The target is the HTH-type transcriptional regulator ZntR homolog from Haemophilus influenzae.

Target sequence: MKIGALAKALGCTVETIRYYEQQGLIPPPKRTSGNFRQYNEEHLQRLSFICNCRNLDISLSEIKSLLNLENASKQQAEEINRVLDKHIKEVATRIHELAHLRMKLIELREKTVSNDEDPMKLLLQHSGVKFVRLK

Starting minibinder: GVIERLQRERDATRDPVVRARFDEKIAALRNATPGEREVMEAFLERAFEQGRDLLAQIDKEGESPATAELLRNAHWLGNFNKLDVLMAAFRAAQ

Every structure and outcome here is a computer prediction, not a laboratory measurement.

## Variant 1

Q: What happens when the starting binder takes Ala74→Phe + Ala89→Val + Ala93→Asn, all in helix 4?

A: The modelled interaction gets weaker, and the start remains the working design. Binder Ala74 originally rests against target Leu44, Ala89 grazes target Ile95, and Ala93 has no regular partner. The variant cannot be placed reliably. Phenylalanine may be too large beside Leu44, though the other changes could also be responsible.

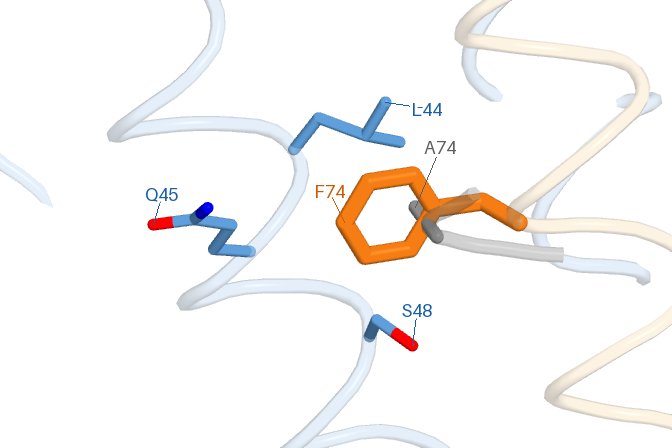
Ala74→Phe with target Leu44, Gln45 and Ser48, showing the old side chain in gray, the new in orange and the target residues in blue. These views use one predicted model apiece and draw its polar contacts as dashes; the text counts only contacts that most of the models share.

## Variant 2

Q: How does His75→Phe + Asn79→Arg, on the same helix, fare?

A: The modelled interaction strengthens, and both changes are kept. Binder Phe75 lies against target Ala9, as histidine did. Arg79 hydrogen-bonds to the backbone of target Leu10, whereas asparagine had no lasting contact. A nonpolar ring may suit alanine's methyl group, and arginine has a longer reach, but their contributions cannot be separated. Binder Lys82 loses its packing against target Asn55.

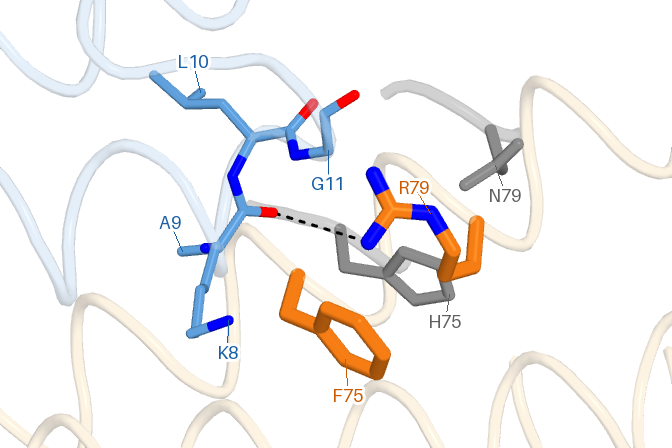
His75→Phe + Asn79→Arg with target Lys8, Ala9, Leu10 and Gly11.

## Variant 3

Q: What follows from Gln57→Glu + Leu77→Gln, in helices 3 and 4?

A: The modelled interaction holds about level, so neither is kept. Binder Glu57 meets target Gly4, Ala5 and Lys8, just as the similarly sized glutamine does, and position 77 stays out of steady contact. Binder Glu61 adds contacts with target Lys2 and Ala5, to no evident benefit.

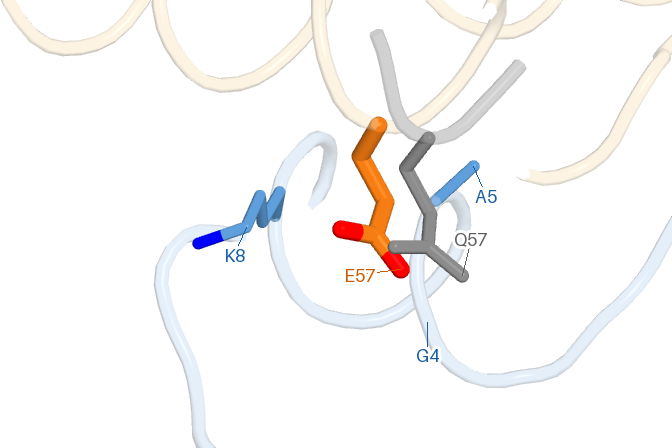
Gln57→Glu with target Gly4, Ala5 and Lys8.

## Variant 4

Q: What does Phe75→His + Gly78→Leu do in helix 4?

A: It makes the modelled interaction much weaker and is discarded. In the working design, Phe75 covers target Ala9 and Gly78 just brushes target Asn52. No dependable arrangement emerges for the variant. Leucine may crowd a spot where glycine fits, or the return of the more polar histidine may cost something.

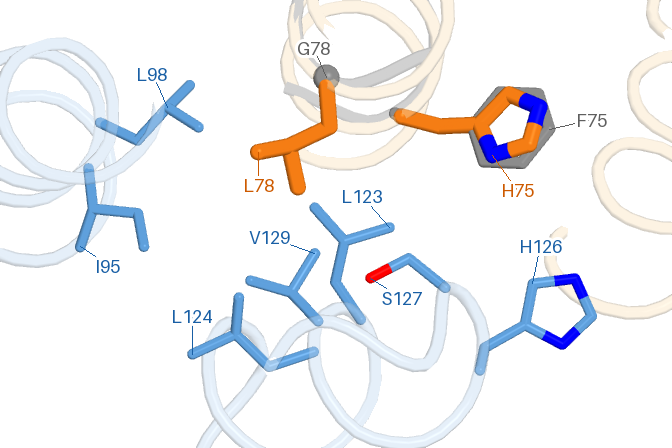
Phe75→His + Gly78→Leu, with the old binder overlaid on the new pose and target residues including Ile95, Leu98 and Leu123.

## Variant 5

Q: What does Gln57→Glu do alone?

A: The modelled interaction is essentially unchanged, and glutamine stays. Either side chain lies against target Gly4, Ala5 and Lys8, and the added negative charge forms no salt bridge with that lysine. Binder Glu61 again gains contacts, while Leu71 loses target Leu44 and Ala93 loses a backbone hydrogen bond to target Arg102.

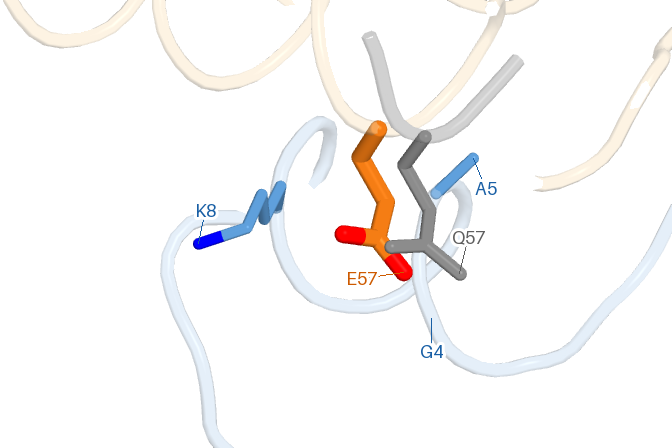
Gln57→Glu beside target Gly4, Ala5 and Lys8.

## Variant 6

Q: How does the working design respond to Gly78→Asn?

A: The modelled interaction becomes much stronger, and Asn78 is carried forward. Where glycine only skims target Asn52, asparagine nestles against target Leu10 and hydrogen-bonds to its backbone. Binder Arg79 gains a bond to the backbone of target Lys8, although Leu71 loses touch with target Leu44.

This single change earns the credit. The likely reason is that a short amide both fills space and partners an exposed backbone group, a bond that the leucine side chain tried here earlier cannot make.

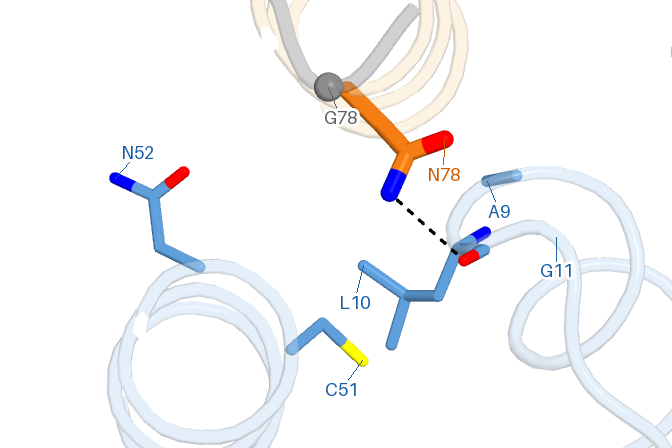
Gly78→Asn with target Ala9, Leu10, Gly11, Cys51 and Asn52.

## Variant 7

Q: What comes of Gly51→Leu + Gln57→Glu in helix 3?

A: The modelled interaction stays about the same, and the working design stands. Binder position 51 finds no regular partner as either residue, and position 57 keeps its neighbours. New contacts from binder Lys82 to target Gly11 and from Val85 to target Asn55 bring no net gain.

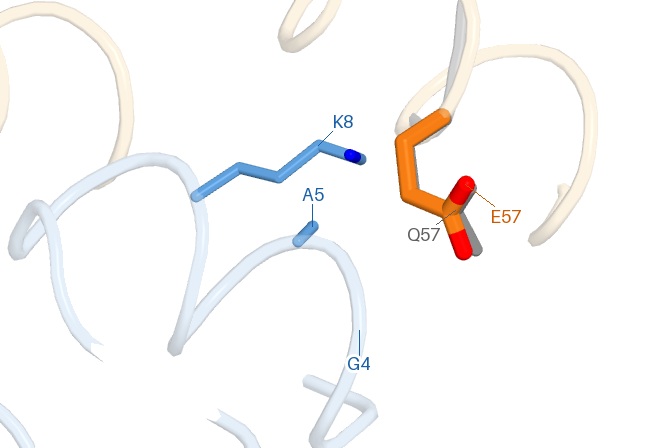
Gln57→Glu and target residues Gly4, Ala5 and Lys8.

## Variant 8

Q: What is the effect of Glu61→Tyr + Arg79→Leu, in helices 3 and 4?

A: The modelled interaction weakens sharply, so both are dropped. Binder Glu61 had hydrogen-bonded to the backbone of target Gly4 and Ala5, and Arg79 to that of target Lys8 and Ala9. The variant's placement is uncertain. A carboxylate suits the free backbone NH groups at the start of a helix, and tyrosine is probably a poor substitute, while leucine's side chain cannot hydrogen-bond at all. Either loss could explain the result.

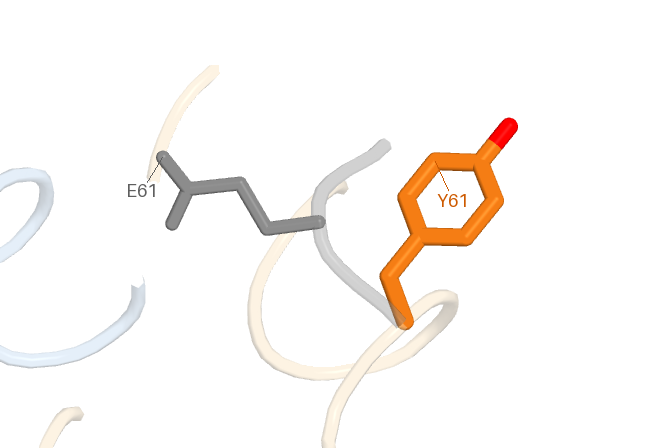
Glu61→Tyr, with the old binder overlaid on the new pose and no target residue near enough to draw.

## Variant 9

Q: How does helix 4 take Leu70→Tyr + Ala92→Leu?

A: A far weaker modelled interaction results, and neither is retained. Before the changes, binder Leu70 touches target Glu41 and Ala92 touches target Ile95. Afterwards there is no trustworthy pose. Both replacements are larger, so crowding at either site is plausible.

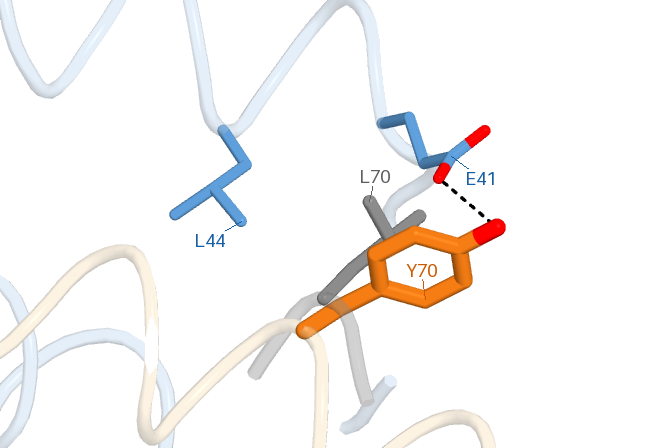
Leu70→Tyr with target Glu41 and Leu44.

## Variant 10

Q: What does Gly35→Ala do in helix 3?

A: The modelled interaction hardly moves, and glycine stays. Alanine generally favors a helix more than glycine does, but neither residue makes steady contact with the target here.

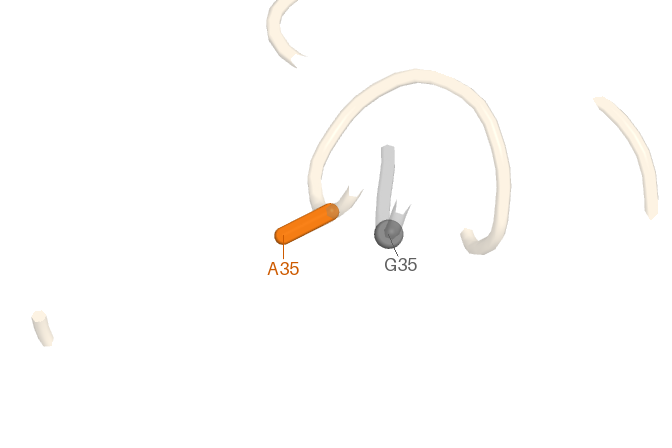
Gly35→Ala, with no target residue close enough to show.

## Variant 11

Q: What happens with Arg14→Glu + Gln57→Glu + Leu70→Arg?

A: The modelled interaction gets weaker, and the variant is set aside. Binder Arg70 keeps leucine's contact with target Glu41 and adds a salt bridge, but neighbouring Leu71 loses target Leu6 and Ala9. Binder loop position 14 remains unengaged, and position 57 keeps its partners. The lost nonpolar packing may outweigh both the salt bridge and the new contacts made by binder Asn81 and Ala93.

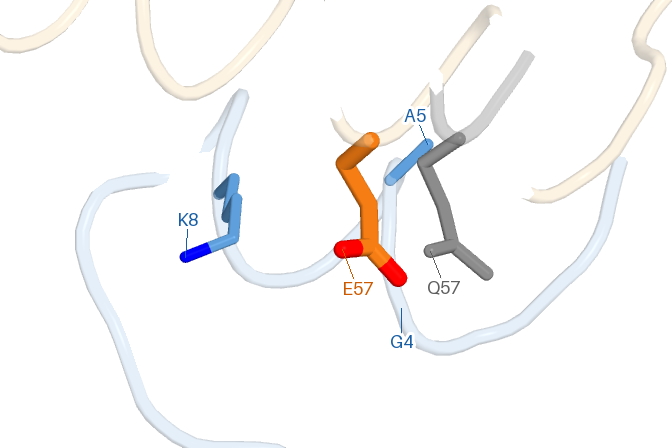
Gln57→Glu shown with target Gly4, Ala5 and Lys8.

## Variant 12

Q: Where does Glu63→Val + Asn78→Leu lead?

A: The modelled interaction gets much weaker, and both are rejected. Binder Glu63, in the loop between helices 3 and 4, had rested on target Met1 and bonded to the backbone of target Lys2. Asn78 had bonded to the backbone of target Leu10. Neither new side chain can make such bonds, which may be why no reliable pose appears.

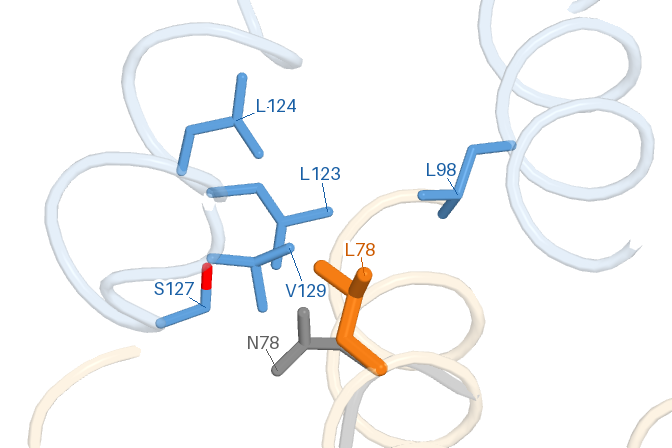
Asn78→Leu, with the old binder overlaid on the new pose and target residues including Leu98, Leu123 and Leu124.

## Variant 13

Q: What about Glu63→Val + Ala92→Glu?

A: The modelled interaction weakens greatly, leaving the working design as it is. Valine removes the group that bonds to target Lys2, and glutamate puts a charge where binder Ala92 meets the nonpolar target Ile95. The new contacts cannot be read with confidence. Both Val63 variants fare badly, which casts suspicion on that change without isolating it.

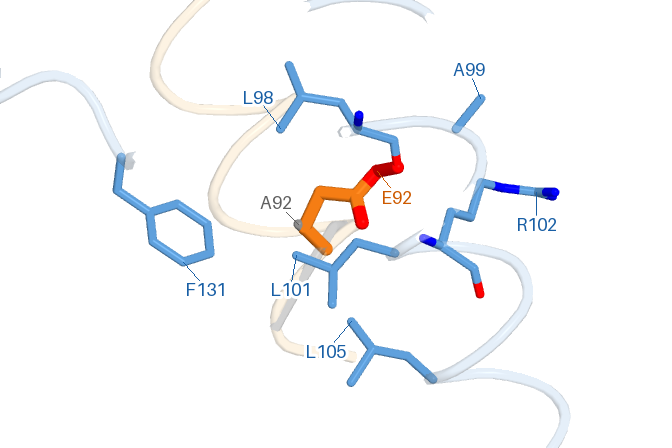
Ala92→Glu, with the old binder overlaid on the new pose and target residues including Leu98, Arg102 and Phe131.

## Variant 14

Q: How does Gln57→Glu + Asp59→Glu + Leu86→Glu turn out?

A: The modelled interaction gets slightly stronger, and all three join the working design. Binder Glu57 still touches target Gly4, Ala5 and Lys8. Positions 59 in helix 3 and 86 in helix 4 have no lasting target contact before or after. The contacts do not explain this small gain.

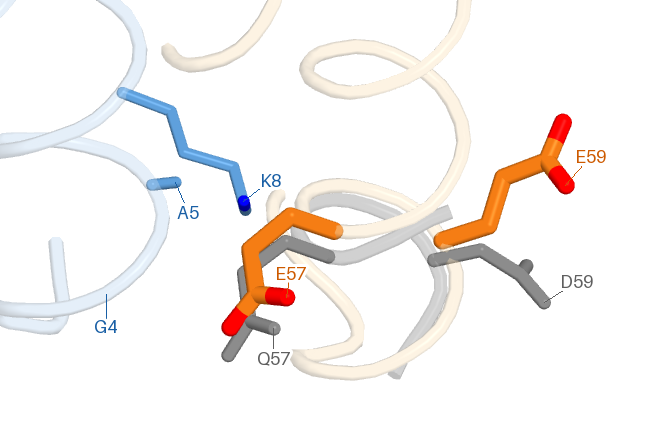
Gln57→Glu + Asp59→Glu with target Gly4, Ala5 and Lys8.

## Variant 15

Q: What results from Gln7→Glu + Glu49→Pro + Leu77→Gln, in helices 1, 3 and 4?

A: The modelled interaction grows stronger, and the set is kept. None of these positions steadily touches the target, with old or new side chains. Elsewhere, binder Asn81 gains a backbone hydrogen bond to target Asn55, while Lys82 stops packing there. The effect may be indirect, perhaps through helix positioning, and cannot be assigned to one change.

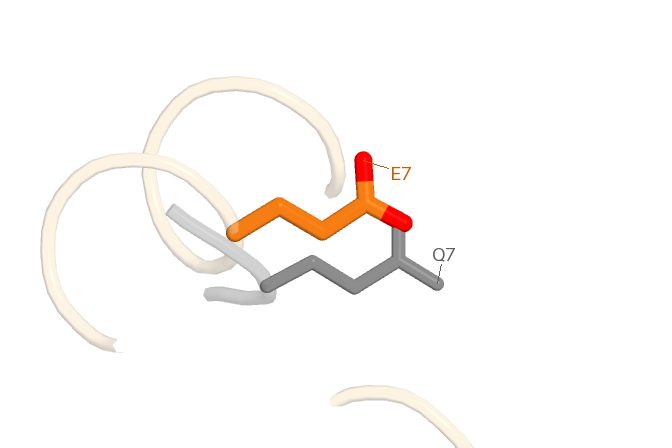
Gln7→Glu, with no target residue near enough to draw.

## Variant 16

Q: What does Asp23→Asn + Pro49→Glu + Arg79→Ser bring?

A: The modelled interaction is weaker, so none is carried forward. Binder Ser79 loses arginine's bonds to the backbone of target Lys8 and Ala9. Binder Asn78 also releases target Leu10, and Asn81 loses its bond to target Asn55. Serine is probably too short to stand in for arginine, though positions 23 and 49, both without steady target contact, could contribute indirectly.

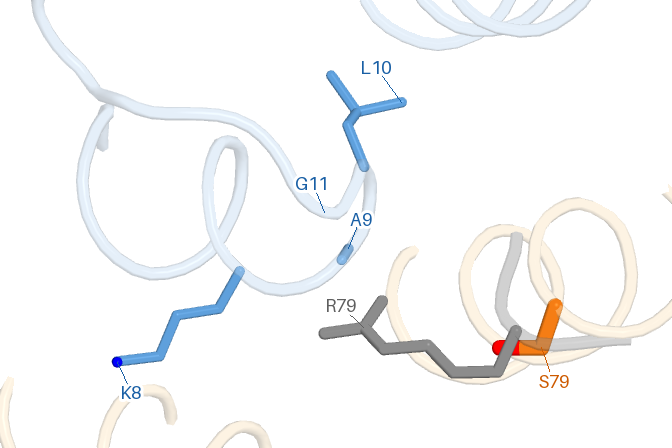
Arg79→Ser with target Lys8, Ala9, Leu10 and Gly11.

## Variant 17

Q: How does Phe75→His + Lys82→Gln + Val85→Ile, all in helix 4, compare?

A: The modelled interaction is far weaker, and the working design stays. Binder His75 keeps the contact with target Ala9 and adds a bond to its backbone. Replacing residues that only brush the target, Gln82 hydrogen-bonds to target Asn52 and Asn55, and Ile85 settles against target Leu56. However, the binder shifts, and its Leu54 loses target Ala5, Lys8 and Ala9. That packing seems to matter more than the gains, which include a salt bridge from binder Glu61 to target Lys8.

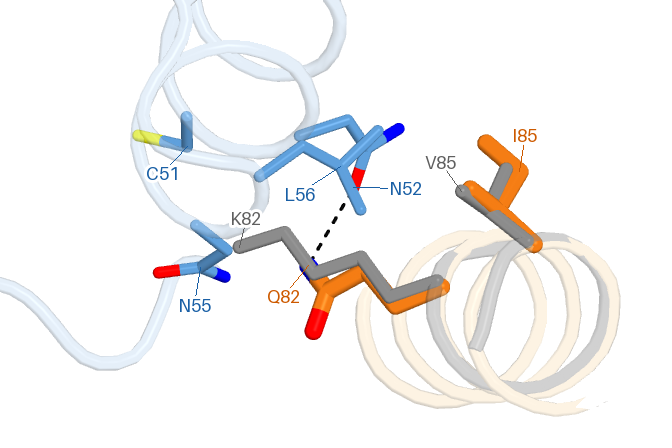
Lys82→Gln + Val85→Ile, with the old binder overlaid on the new pose and target Cys51, Asn52, Asn55 and Leu56.

## What the target wants

The best design overall is variant 15, whose modelled interaction is much stronger than that of the start. It carries Gln7→Glu + Glu49→Pro + Gln57→Glu + Asp59→Glu + His75→Phe + Leu77→Gln + Gly78→Asn + Asn79→Arg + Leu86→Glu.

Final sequence: GVIERLERERDATRDPVVRARFDEKIAALRNATPGEREVMEAFLERAFPQGRDLLAEIEKEGESPATAELLRNAFWQNRFNKLDVEMAAFRAAQ

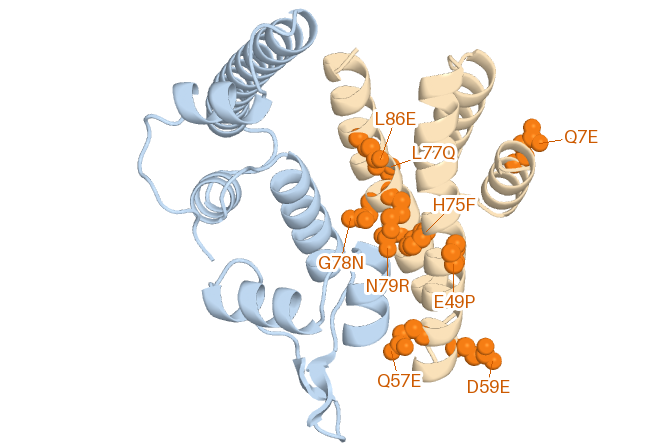
The final complex, with the target pale blue, the binder pale orange and side chains that differ from the start as orange spheres.

The predictions favor a binder whose helices 3 and 4 cover the target's N-terminal stretch, from Met1 to Leu10. Nonpolar binder residues Leu54, Leu71 and Phe75 gather around target Ala9, and polar side chains around them bond to the target's backbone. Asparagine at binder position 78, paired with target Leu10, has the clearest support. Glutamates at 61 and 63 and a long arginine at 79 also appear favored, though that evidence comes from combined changes. Binder position 57 accepts glutamine or glutamate.

The predictions disfavor variants that replace those backbone partners with hydrophobic or very short side chains, or that add bulk at binder positions 70, 74 or 92, although none of these changes is tested alone. They also argue against gaining a salt bridge or hydrogen bond at the expense of the packing by binder Leu54 and Leu71.